Scientist: Which surface of the target does this minibinder cover?

Colleague: A patch of short strands and adjoining loops on UreE, a gammaproteobacterial urease accessory protein. The binder meets it with its first and third helices and a loop. Every structure and effect we discuss comes from a computer model's assessment of the interface, and none is measured.

Scientist: The target sequence is MIKFTHLVHHHHDEHHHNEEHAHNATELTICLTMQERTKSRLKVMLSDGSEAGLFLPRGTVLKEHDIVESDDGVQAMITAAEETVSTVYSDDLLLLAKACYHLGNRHVPLQVEAGWCRYLHDHVLDDMVQRLGLNVKVEQAKYQPEPGAYGGSSAGSHDGHHH

The starting binder is HLSRKEKEKRVQKIVNQALKAMKKHFEMTDEQLQLLAERWEKYYKENDVTNYTRRQLHRVLLRLYREIKAEQ

Modelled complex:
């Protein structure tokens, strides 16, 4: 079983090196949901059908097109799995900002872009957004919420008691 | 020391595993998966693949998939 232990760091010289890396692009991919991309240790399936393991430094968050590498030099490219999401497109920037505020106040992991936002589909959240006067499109799409919005950490302690 | 029949079973197992993984990784439709499987069967009949590695088999499947995409 291949063990991926580190990210391959590239200079962000897209116009010069991306051409060469495209010709040498890794054949293996790892397709991961948003939640899976936040895990430092995870059993994964490679695109060739074999099992492999992620054993990355704690706190690593994987992005689409990141390249992970084993100690033996085997590389795989991360792809973002399509997930069932709700996407809100709006030219009304204030209304969109209000939607993002209310979603954030509910601790919803949220992808925020110019002119739209996206969250994992949920009927209750969709209703709230629609009541603000926005249209919600339920679709299969890639989902990359804002950094720091992943898994449980935004709420702090949650042992269920109240002061 | 595998017989030819055992090598053929190994290849079919690997290809089935890879097809399942590729369906997810490239979000293939059922039609695309069916086309890929059909083209694989043709390749298998026309080529001696019994000693191919997993990576060589995956590389063939990737090429066949890219051809299907280019035709659509």
């Amino acid at each position: 079983m291949i063990k991926f232990t580190h990210l391959v760091h590239h200079h962000h010289d897209e116009h010069h090196h991306n051409e060469e890396h495209a010709h040498n692009a890794t054949e293996l991919t790892i397709c991961l949901t948003m939640q899976e991309r936040t895990k430092s240790r995870l059993k994964v399936m490679l695109s060739d059908g074999s099992e492999a393991g992620l054993f990355l430094p704690r706190g690593t968050v994987l992005k689409e097109h990141d390249i992970v590498e084993s100690d033996d030099g085997v590389q795989a490219m991360i792809t973002a799995a399509e997930e069932t999401v709700s996407t809100v497109y709006s030219d009304d920037l204030l209304l969109l900002a209000k939607a993002c505020y209310h979603l954030g106040n509910r601790h919803v992991p949220l992808q925020v872009e110019a002119g739209w936002c996206r969250y994992l589909h949920d009927h209750v959240l969709d209703d709230m957004v629609q009541r603000l006067g926005l249209n919600v499109k339920v679709e299969q799409a890639k989902y990359q919420p804002e950094p720091g919005a992943y898994g449980g950490s935004s709420a702090g302690s949650h042992d269920g008691h109240h002061h | 020391h595998l017989s030819r029949k055992e090598k053929e079973k190994r290849v079919q197992k690997i290809v089935n595993q890879a097809l399942k993984a590729m369906k997810k990784h490239f979000e293939m439709t059922d039609e695309q998966l069916q086309l890929l499987a059909e083209r694989w069967e043709k390749y298998y009949k026309e080529n001696d693949v019994t000693n191919y590695t997993r990576r060589q088999l995956h590389r063939v499947l990737l090429r066949l998939y890219r051809e299907i995409k280019a035709e659509q």

Each mutant is built on the working design, the best so far, and compared with it. Take H25I+R55K+H58Y. The binder's His25 hydrogen-bonds to the target's Thr29 and Met45, its Arg55 forms a salt bridge with target Glu27, and its His58 bonds to target Ser47. Does this mutant weaken the hold?

Colleague: Yes, the predicted hold is greatly reduced, and the model cannot place the binder reliably. Isoleucine cannot make histidine's side-chain hydrogen bonds, which may matter, but three replacements share the result.

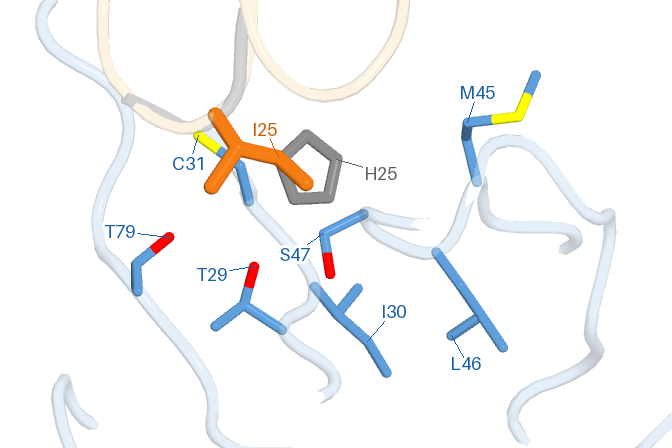
H25I is overlaid on the earlier pose near target Thr29, Cys31 and Met45, with the old side chain gray, the new one orange and target residues blue. In every panel, a dashed line is a polar contact in that particular model; the text counts only contacts that most of the models share.

Scientist: Binder Ala21, in the first helix, rests against target Met45 and Ser47. Does A21G improve the fit?

Colleague: No, predicted binding is far worse, with no dependable pose. Glycine removes a packing methyl group and tends to loosen helices, which this design may be unable to afford.

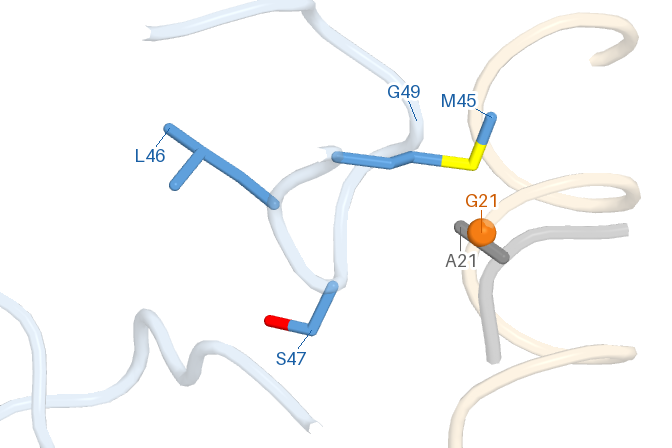
A21G is shown beside target Met45, Leu46, Ser47 and Gly49.

Scientist: In the binder, Ala18 touches target Asp48, Met22 grazes Ser47, and Arg54 bonds to the Asp48 backbone. How does A18M+M22L+R54K alter the interaction?

Colleague: It is greatly diminished in the model, which finds no convincing arrangement. Methionine might crowd the target loop, or lysine might miss arginine's bond, but I cannot separate the causes.

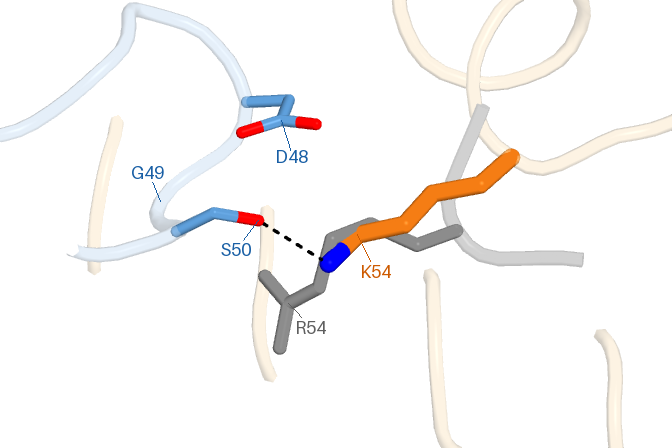
R54K is shown with target Asp48, Gly49 and Ser50.

Scientist: Consider A18S+H25N+H58Y. Binder Ala18 lies against target Asp48, His25 sits between the Thr29 and Met45 strands, and His58 touches Ser47 and Asp48. Does binding rise?

Colleague: Yes, predicted binding rises, and this becomes the working design. Ser18 adds a hydrogen bond to the target's Asp48 backbone, and Asn25 bonds to its Thr29 and the backbone of Cys31. Tyr58 keeps the bond to Ser47 while reaching target Leu28 and the backbone of target Glu27. Exposed backbone plausibly suits these neutral polar groups, though none earns the credit alone.

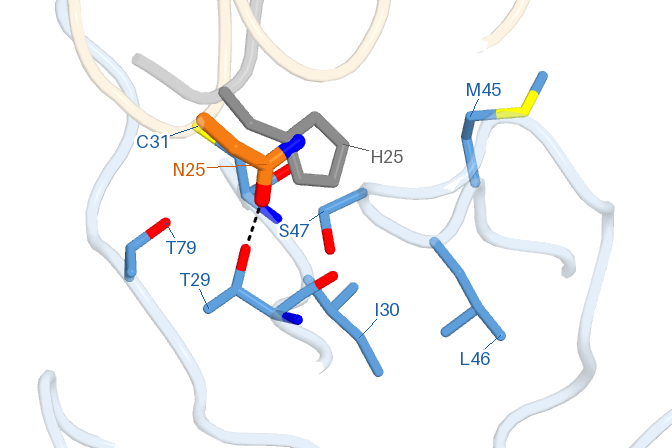
H25N is shown among target Thr29, Cys31, Met45 and Ser47.

Scientist: Binder Ser18 now has that bond to Asp48, and Lys24 touches target Cys31. The binder's own Glu27, in its loop, lies against target Glu82 and pairs with Lys142. Does S18R+K24A+E27R loosen the hold?

Colleague: Yes, the computed hold is much weaker, and the binder's position becomes uncertain. Arginine may be too large at 18, and reversing the charge at 27 would forfeit the salt bridge. Any of the three could be responsible.

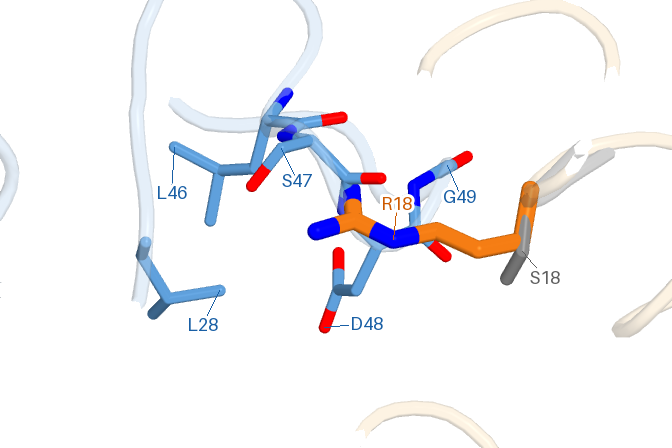
S18R is overlaid on the earlier pose beside target Ser47, Asp48 and Gly49.

Scientist: Binder Gln56, in the third helix, has no lasting contact with the target. Does Q56E improve complementarity?

Colleague: No, predicted binding is essentially unchanged, so we keep glutamine. Binder Leu62 picks up a contact with target Glu27, but Glu56 stays clear of the target, probably explaining why its charge matters little.

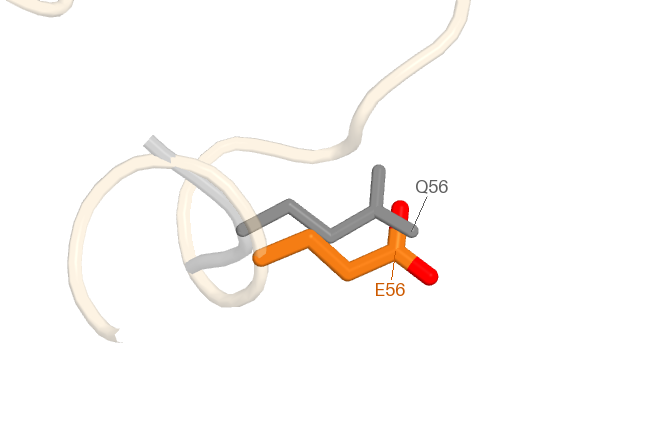
Q56E is shown with no target residue near enough to draw.

Scientist: Binder Tyr58 lies against target Leu28, Ser47 and Asp48, bonding to Ser47 and the Glu27 backbone. What does Y58E do to the interaction?

Colleague: The predicted interaction is sharply diminished, without a trustworthy pose. The ring is gone, and a negative charge would sit near the target's acidic Glu27 and Asp48.

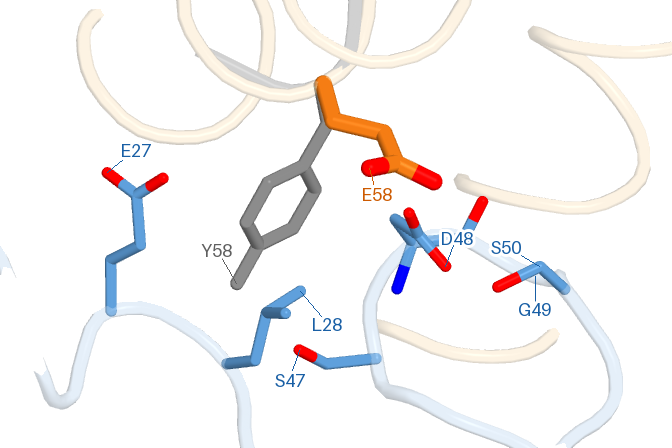
Y58E is overlaid on the earlier pose near target Glu27, Leu28, Ser47 and Asp48.

Scientist: Y58K puts a positive charge in place of that same ring. Does binding rise?

Colleague: No, it falls steeply in the prediction, again with no settled placement. Since both charges fare badly, the site probably needs a ring that packs and hydrogen-bonds, which charge alone cannot replace.

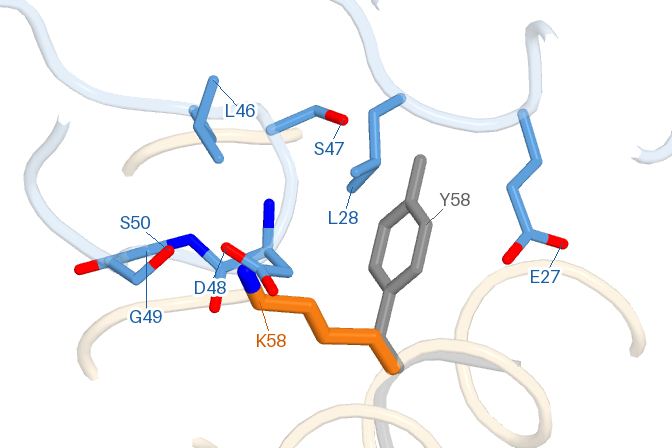
Y58K is overlaid on the earlier pose near target Glu27, Leu28, Ser47 and Asp48.

Scientist: Binder Asn25 bonds to target Thr29 and the Cys31 backbone, and touches Ser47. Does N25Q reduce the hold?

Colleague: Yes, the predicted hold is reduced, so asparagine stays. Gln25 keeps the Thr29 bond but trades the backbone of Cys31 for that of Met45. Binder Lys24 loses its Cys31 contact, while Leu62 gains one with target Glu27. The extra methylene seems to put the amide in a less favorable spot.

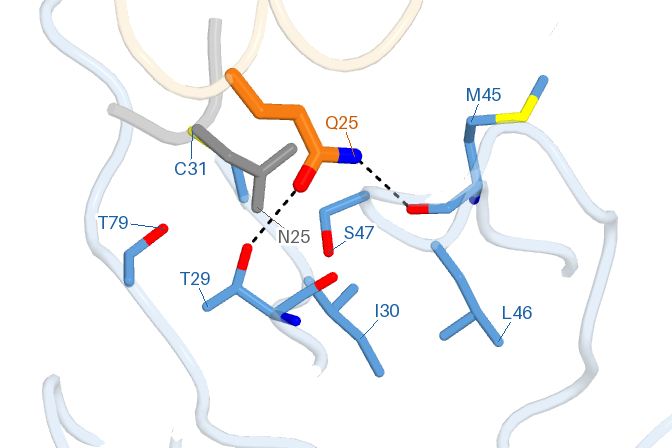
N25Q is shown among target Thr29, Cys31, Met45 and Ser47.

Scientist: In this working design, binder Ala21 rests on target Ser47. Does A21G improve the fit here?

Colleague: Yes, predicted binding improves, and we carry it forward. Gly21 only brushes the target, but binder Ser18 and Met22 gain backbone-to-backbone hydrogen bonds with target Asp48 and Ser47, respectively. Binder Lys24 shifts from Cys31 to Met45, and Asn25 lets go of Thr29. Removing the methyl apparently lets the helix settle closer. The same replacement was very costly in the starting design, so its benefit seems to depend on the changes at 18, 25 and 58.

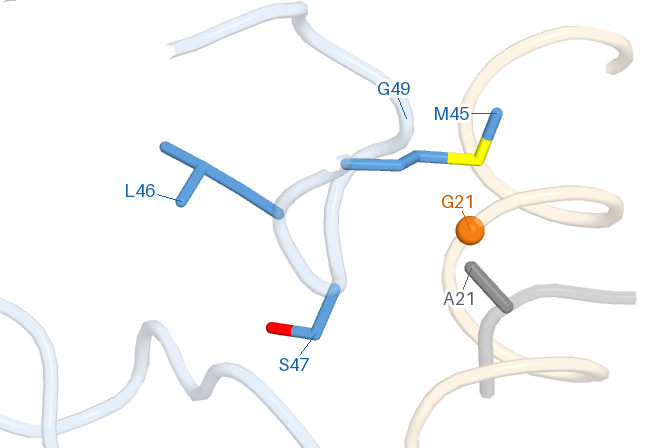
A21G is shown beside target Met45, Leu46, Ser47 and Gly49.

Scientist: Binder Gln17 skims target Asp48 and Gly49, Asn25 now bonds to the backbones of Cys31, Met45 and Leu46, and Arg54 bonds to that of Asp48. How does Q17Y+N25I+R54D affect the interaction?

Colleague: It is expected to be greatly diminished, and no reliable complex emerges. Isoleucine lacks the bonding amide, and aspartate would bring negative charge toward Asp48. Both are plausible causes, and tyrosine may contribute too.

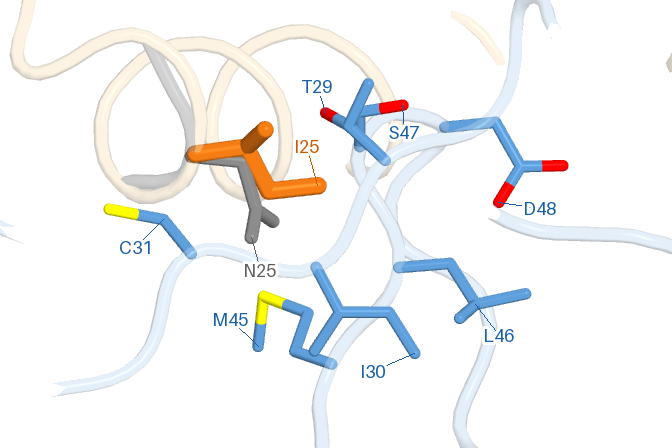
N25I is overlaid on the earlier pose near target Cys31, Met45 and Leu46.

Scientist: Binder Arg59 makes only glancing contact with target Asn24 and Glu27. Does binding rise after R59Q?

Colleague: No, it stays about flat in the model, and arginine remains. Gln59 forms a hydrogen bond with target Glu27, but at the rim of the interface such a bond may be worth little more than one to water.

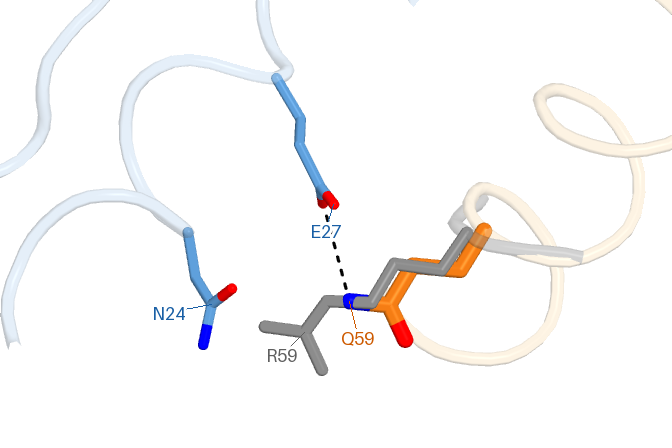
R59Q is shown with target Asn24 and Glu27.

Scientist: The binder's Glu27 touches target Cys31, Ala81 and Glu82, and bonds to the Glu82 backbone despite their like charges. Does E27F weaken the hold?

Colleague: Yes, the predicted hold is far weaker. Phe27 lies against target Cys31, Glu82 and Lys142 but lacks the backbone bond. Binder Asn25 regains Thr29 while losing its bonds to Met45 and Leu46, and Lys24 loses Met45. Glutamate's bond may anchor the neighboring helix, outweighing any repulsion.

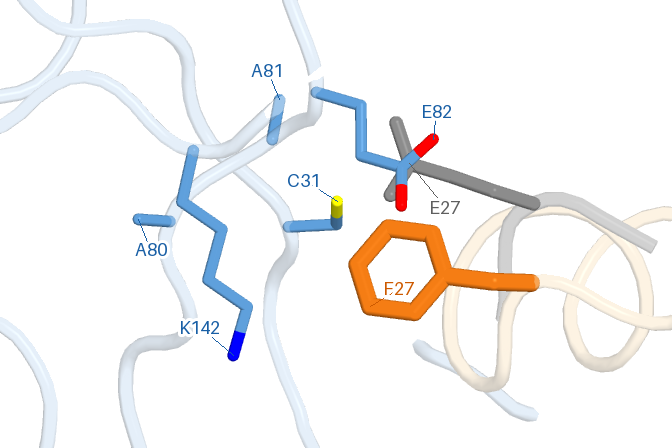
E27F is shown near target Cys31, Ala81, Glu82 and Lys142.

Scientist: Binder Lys24 leans on target Met45. Does K24R improve complementarity?

Colleague: No, computed binding is about the same, so lysine stays. Arg24 leans on Met45 too, suggesting that either long side chain can supply this contact.

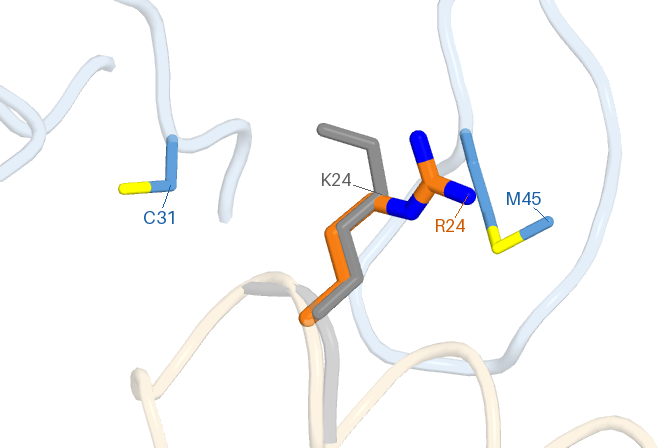
K24R is shown with target Cys31 and Met45.

Scientist: Binder Glu27 bonds to the target's Glu82 backbone, Arg55 grazes its Asn24, and Tyr58 spans its Glu27, Leu28, Ser47 and Asp48. How does E27D+R55K+Y58N change the interaction?

Colleague: The modelled interaction is much diminished, with no credible pose. Two well-connected side chains shrink at once, and losing the ring fits the earlier results at 58, though this mutant cannot apportion blame.

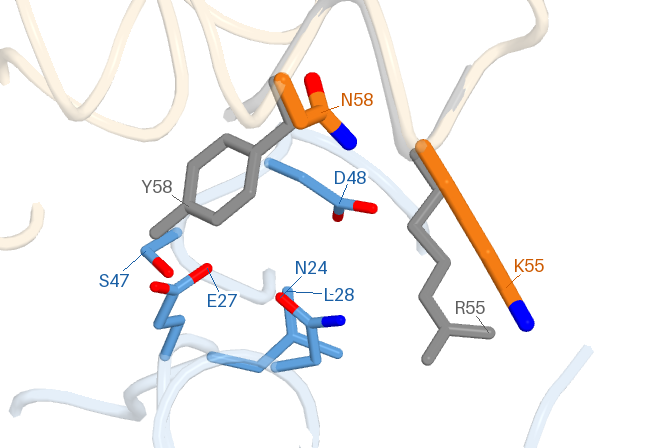
Y58N and R55K are overlaid on the earlier pose near target Asn24, Glu27, Leu28, Ser47 and Asp48.

Scientist: Binder Asn25 bonds to the target backbone at Cys31, Met45 and Leu46. Does binding rise with N25E?

Colleague: No, predicted binding drops a long way, and the model cannot settle on a pose. Glutamate is longer, like the less favorable glutamine. It also cannot donate a hydrogen bond and would probably bury a charge.

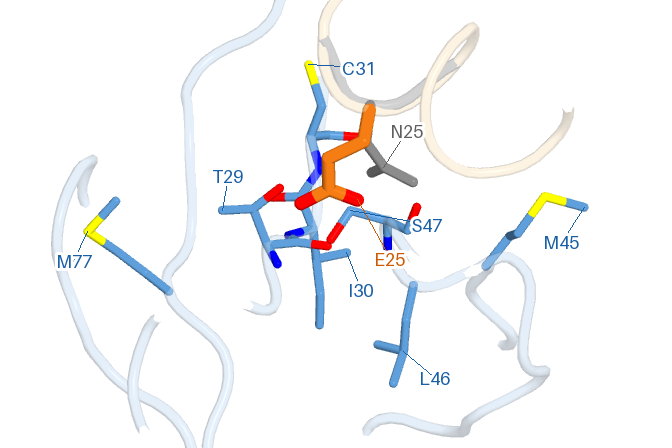
N25E is overlaid on the earlier pose near target Cys31, Met45 and Leu46.

Scientist: Binder Glu27 reaches target Cys31, Ala81 and Glu82. Does E27D alone reduce the hold?

Colleague: Yes, the predicted hold is greatly reduced. Asp27 remains near the like charge of Glu82 but loses the packing and the backbone bond. Binder Asn25 again loses its bonds to Met45 and Leu46, and Lys24 its Met45 contact. Together with phenylalanine, this suggests the site needs both glutamate's reach and its hydrogen-bonding tip.

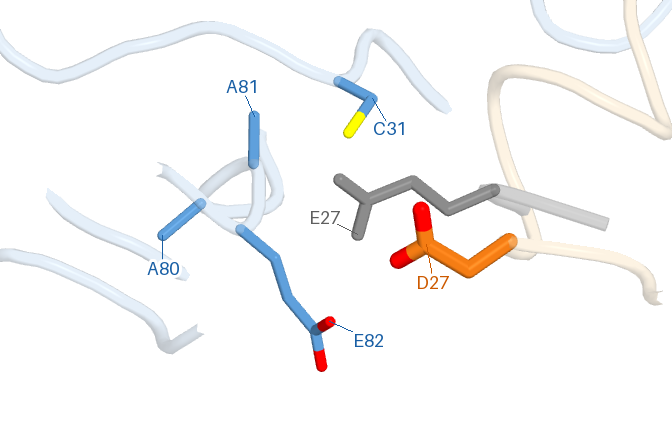
E27D is shown near target Cys31, Ala81 and Glu82.

Scientist: Binder Gln17 skims target Asp48 and Gly49, Lys24 touches Met45, and Leu62 touches target Glu27. Does Q17N+K24V+L62V improve the fit?

Colleague: No, predicted binding is far worse, with no well-defined placement. All three side chains get shorter and valine is poorly suited to helices, so lost reach or weakened helices could explain it.

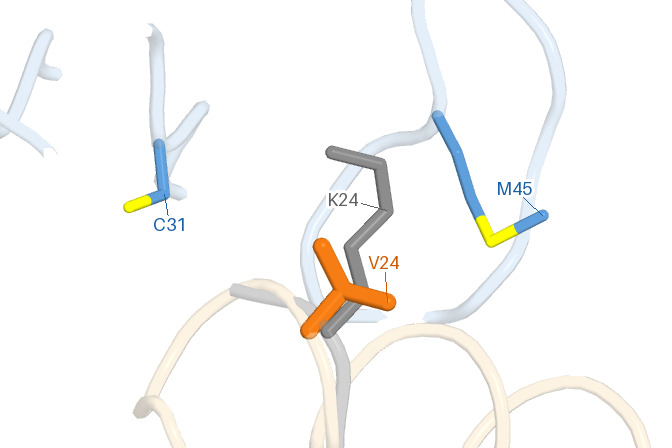
K24V is overlaid on the earlier pose near target Cys31 and Met45.

Scientist: Which design comes out best overall?

Colleague: The one carrying A18S+A21G+H25N+H58Y, predicted to bind far better than the start, with a confidently modelled interface. Its sequence is HLSRKEKEKRVQKIVNQSLKGMKKNFEMTDEQLQLLAERWEKYYKENDVTNYTRRQLYRVLLRLYREIKAEQ

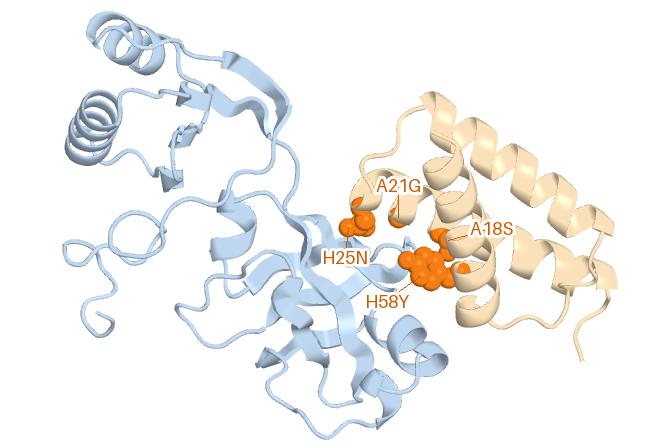
The whole final complex is shown with the target pale blue, the binder pale orange and side chains that differ from the start as orange spheres.

Scientist: So what does this target want from a binder?

Colleague: The predictions favor a close fit with many hydrogen bonds to the target's backbone. In the binder's first helix, that means a short neutral amide, Asn25, bonding to target Cys31, Met45 and Leu46, and a small Ser18 against Asp48. Glycine at 21 is favored in the design with Ser18, Asn25 and Tyr58, where it seems to let the two backbones meet.

In the loop, binder Glu27 reaches the target's Glu82 backbone. In the third helix, Tyr58 supplies a ring and a hydroxyl between target Leu28 and Ser47, while Arg54 bonds to the Asp48 backbone, though its contribution is never isolated. Binder position 24 accepts lysine or arginine, and 56 and 59 tolerate the polar replacements tried.

The predictions argue against glutamine or glutamate at 25, a charged chain in place of the ring at 58, and a shorter or aromatic side chain at 27. They also warn against judging a replacement such as A21G apart from its neighbors.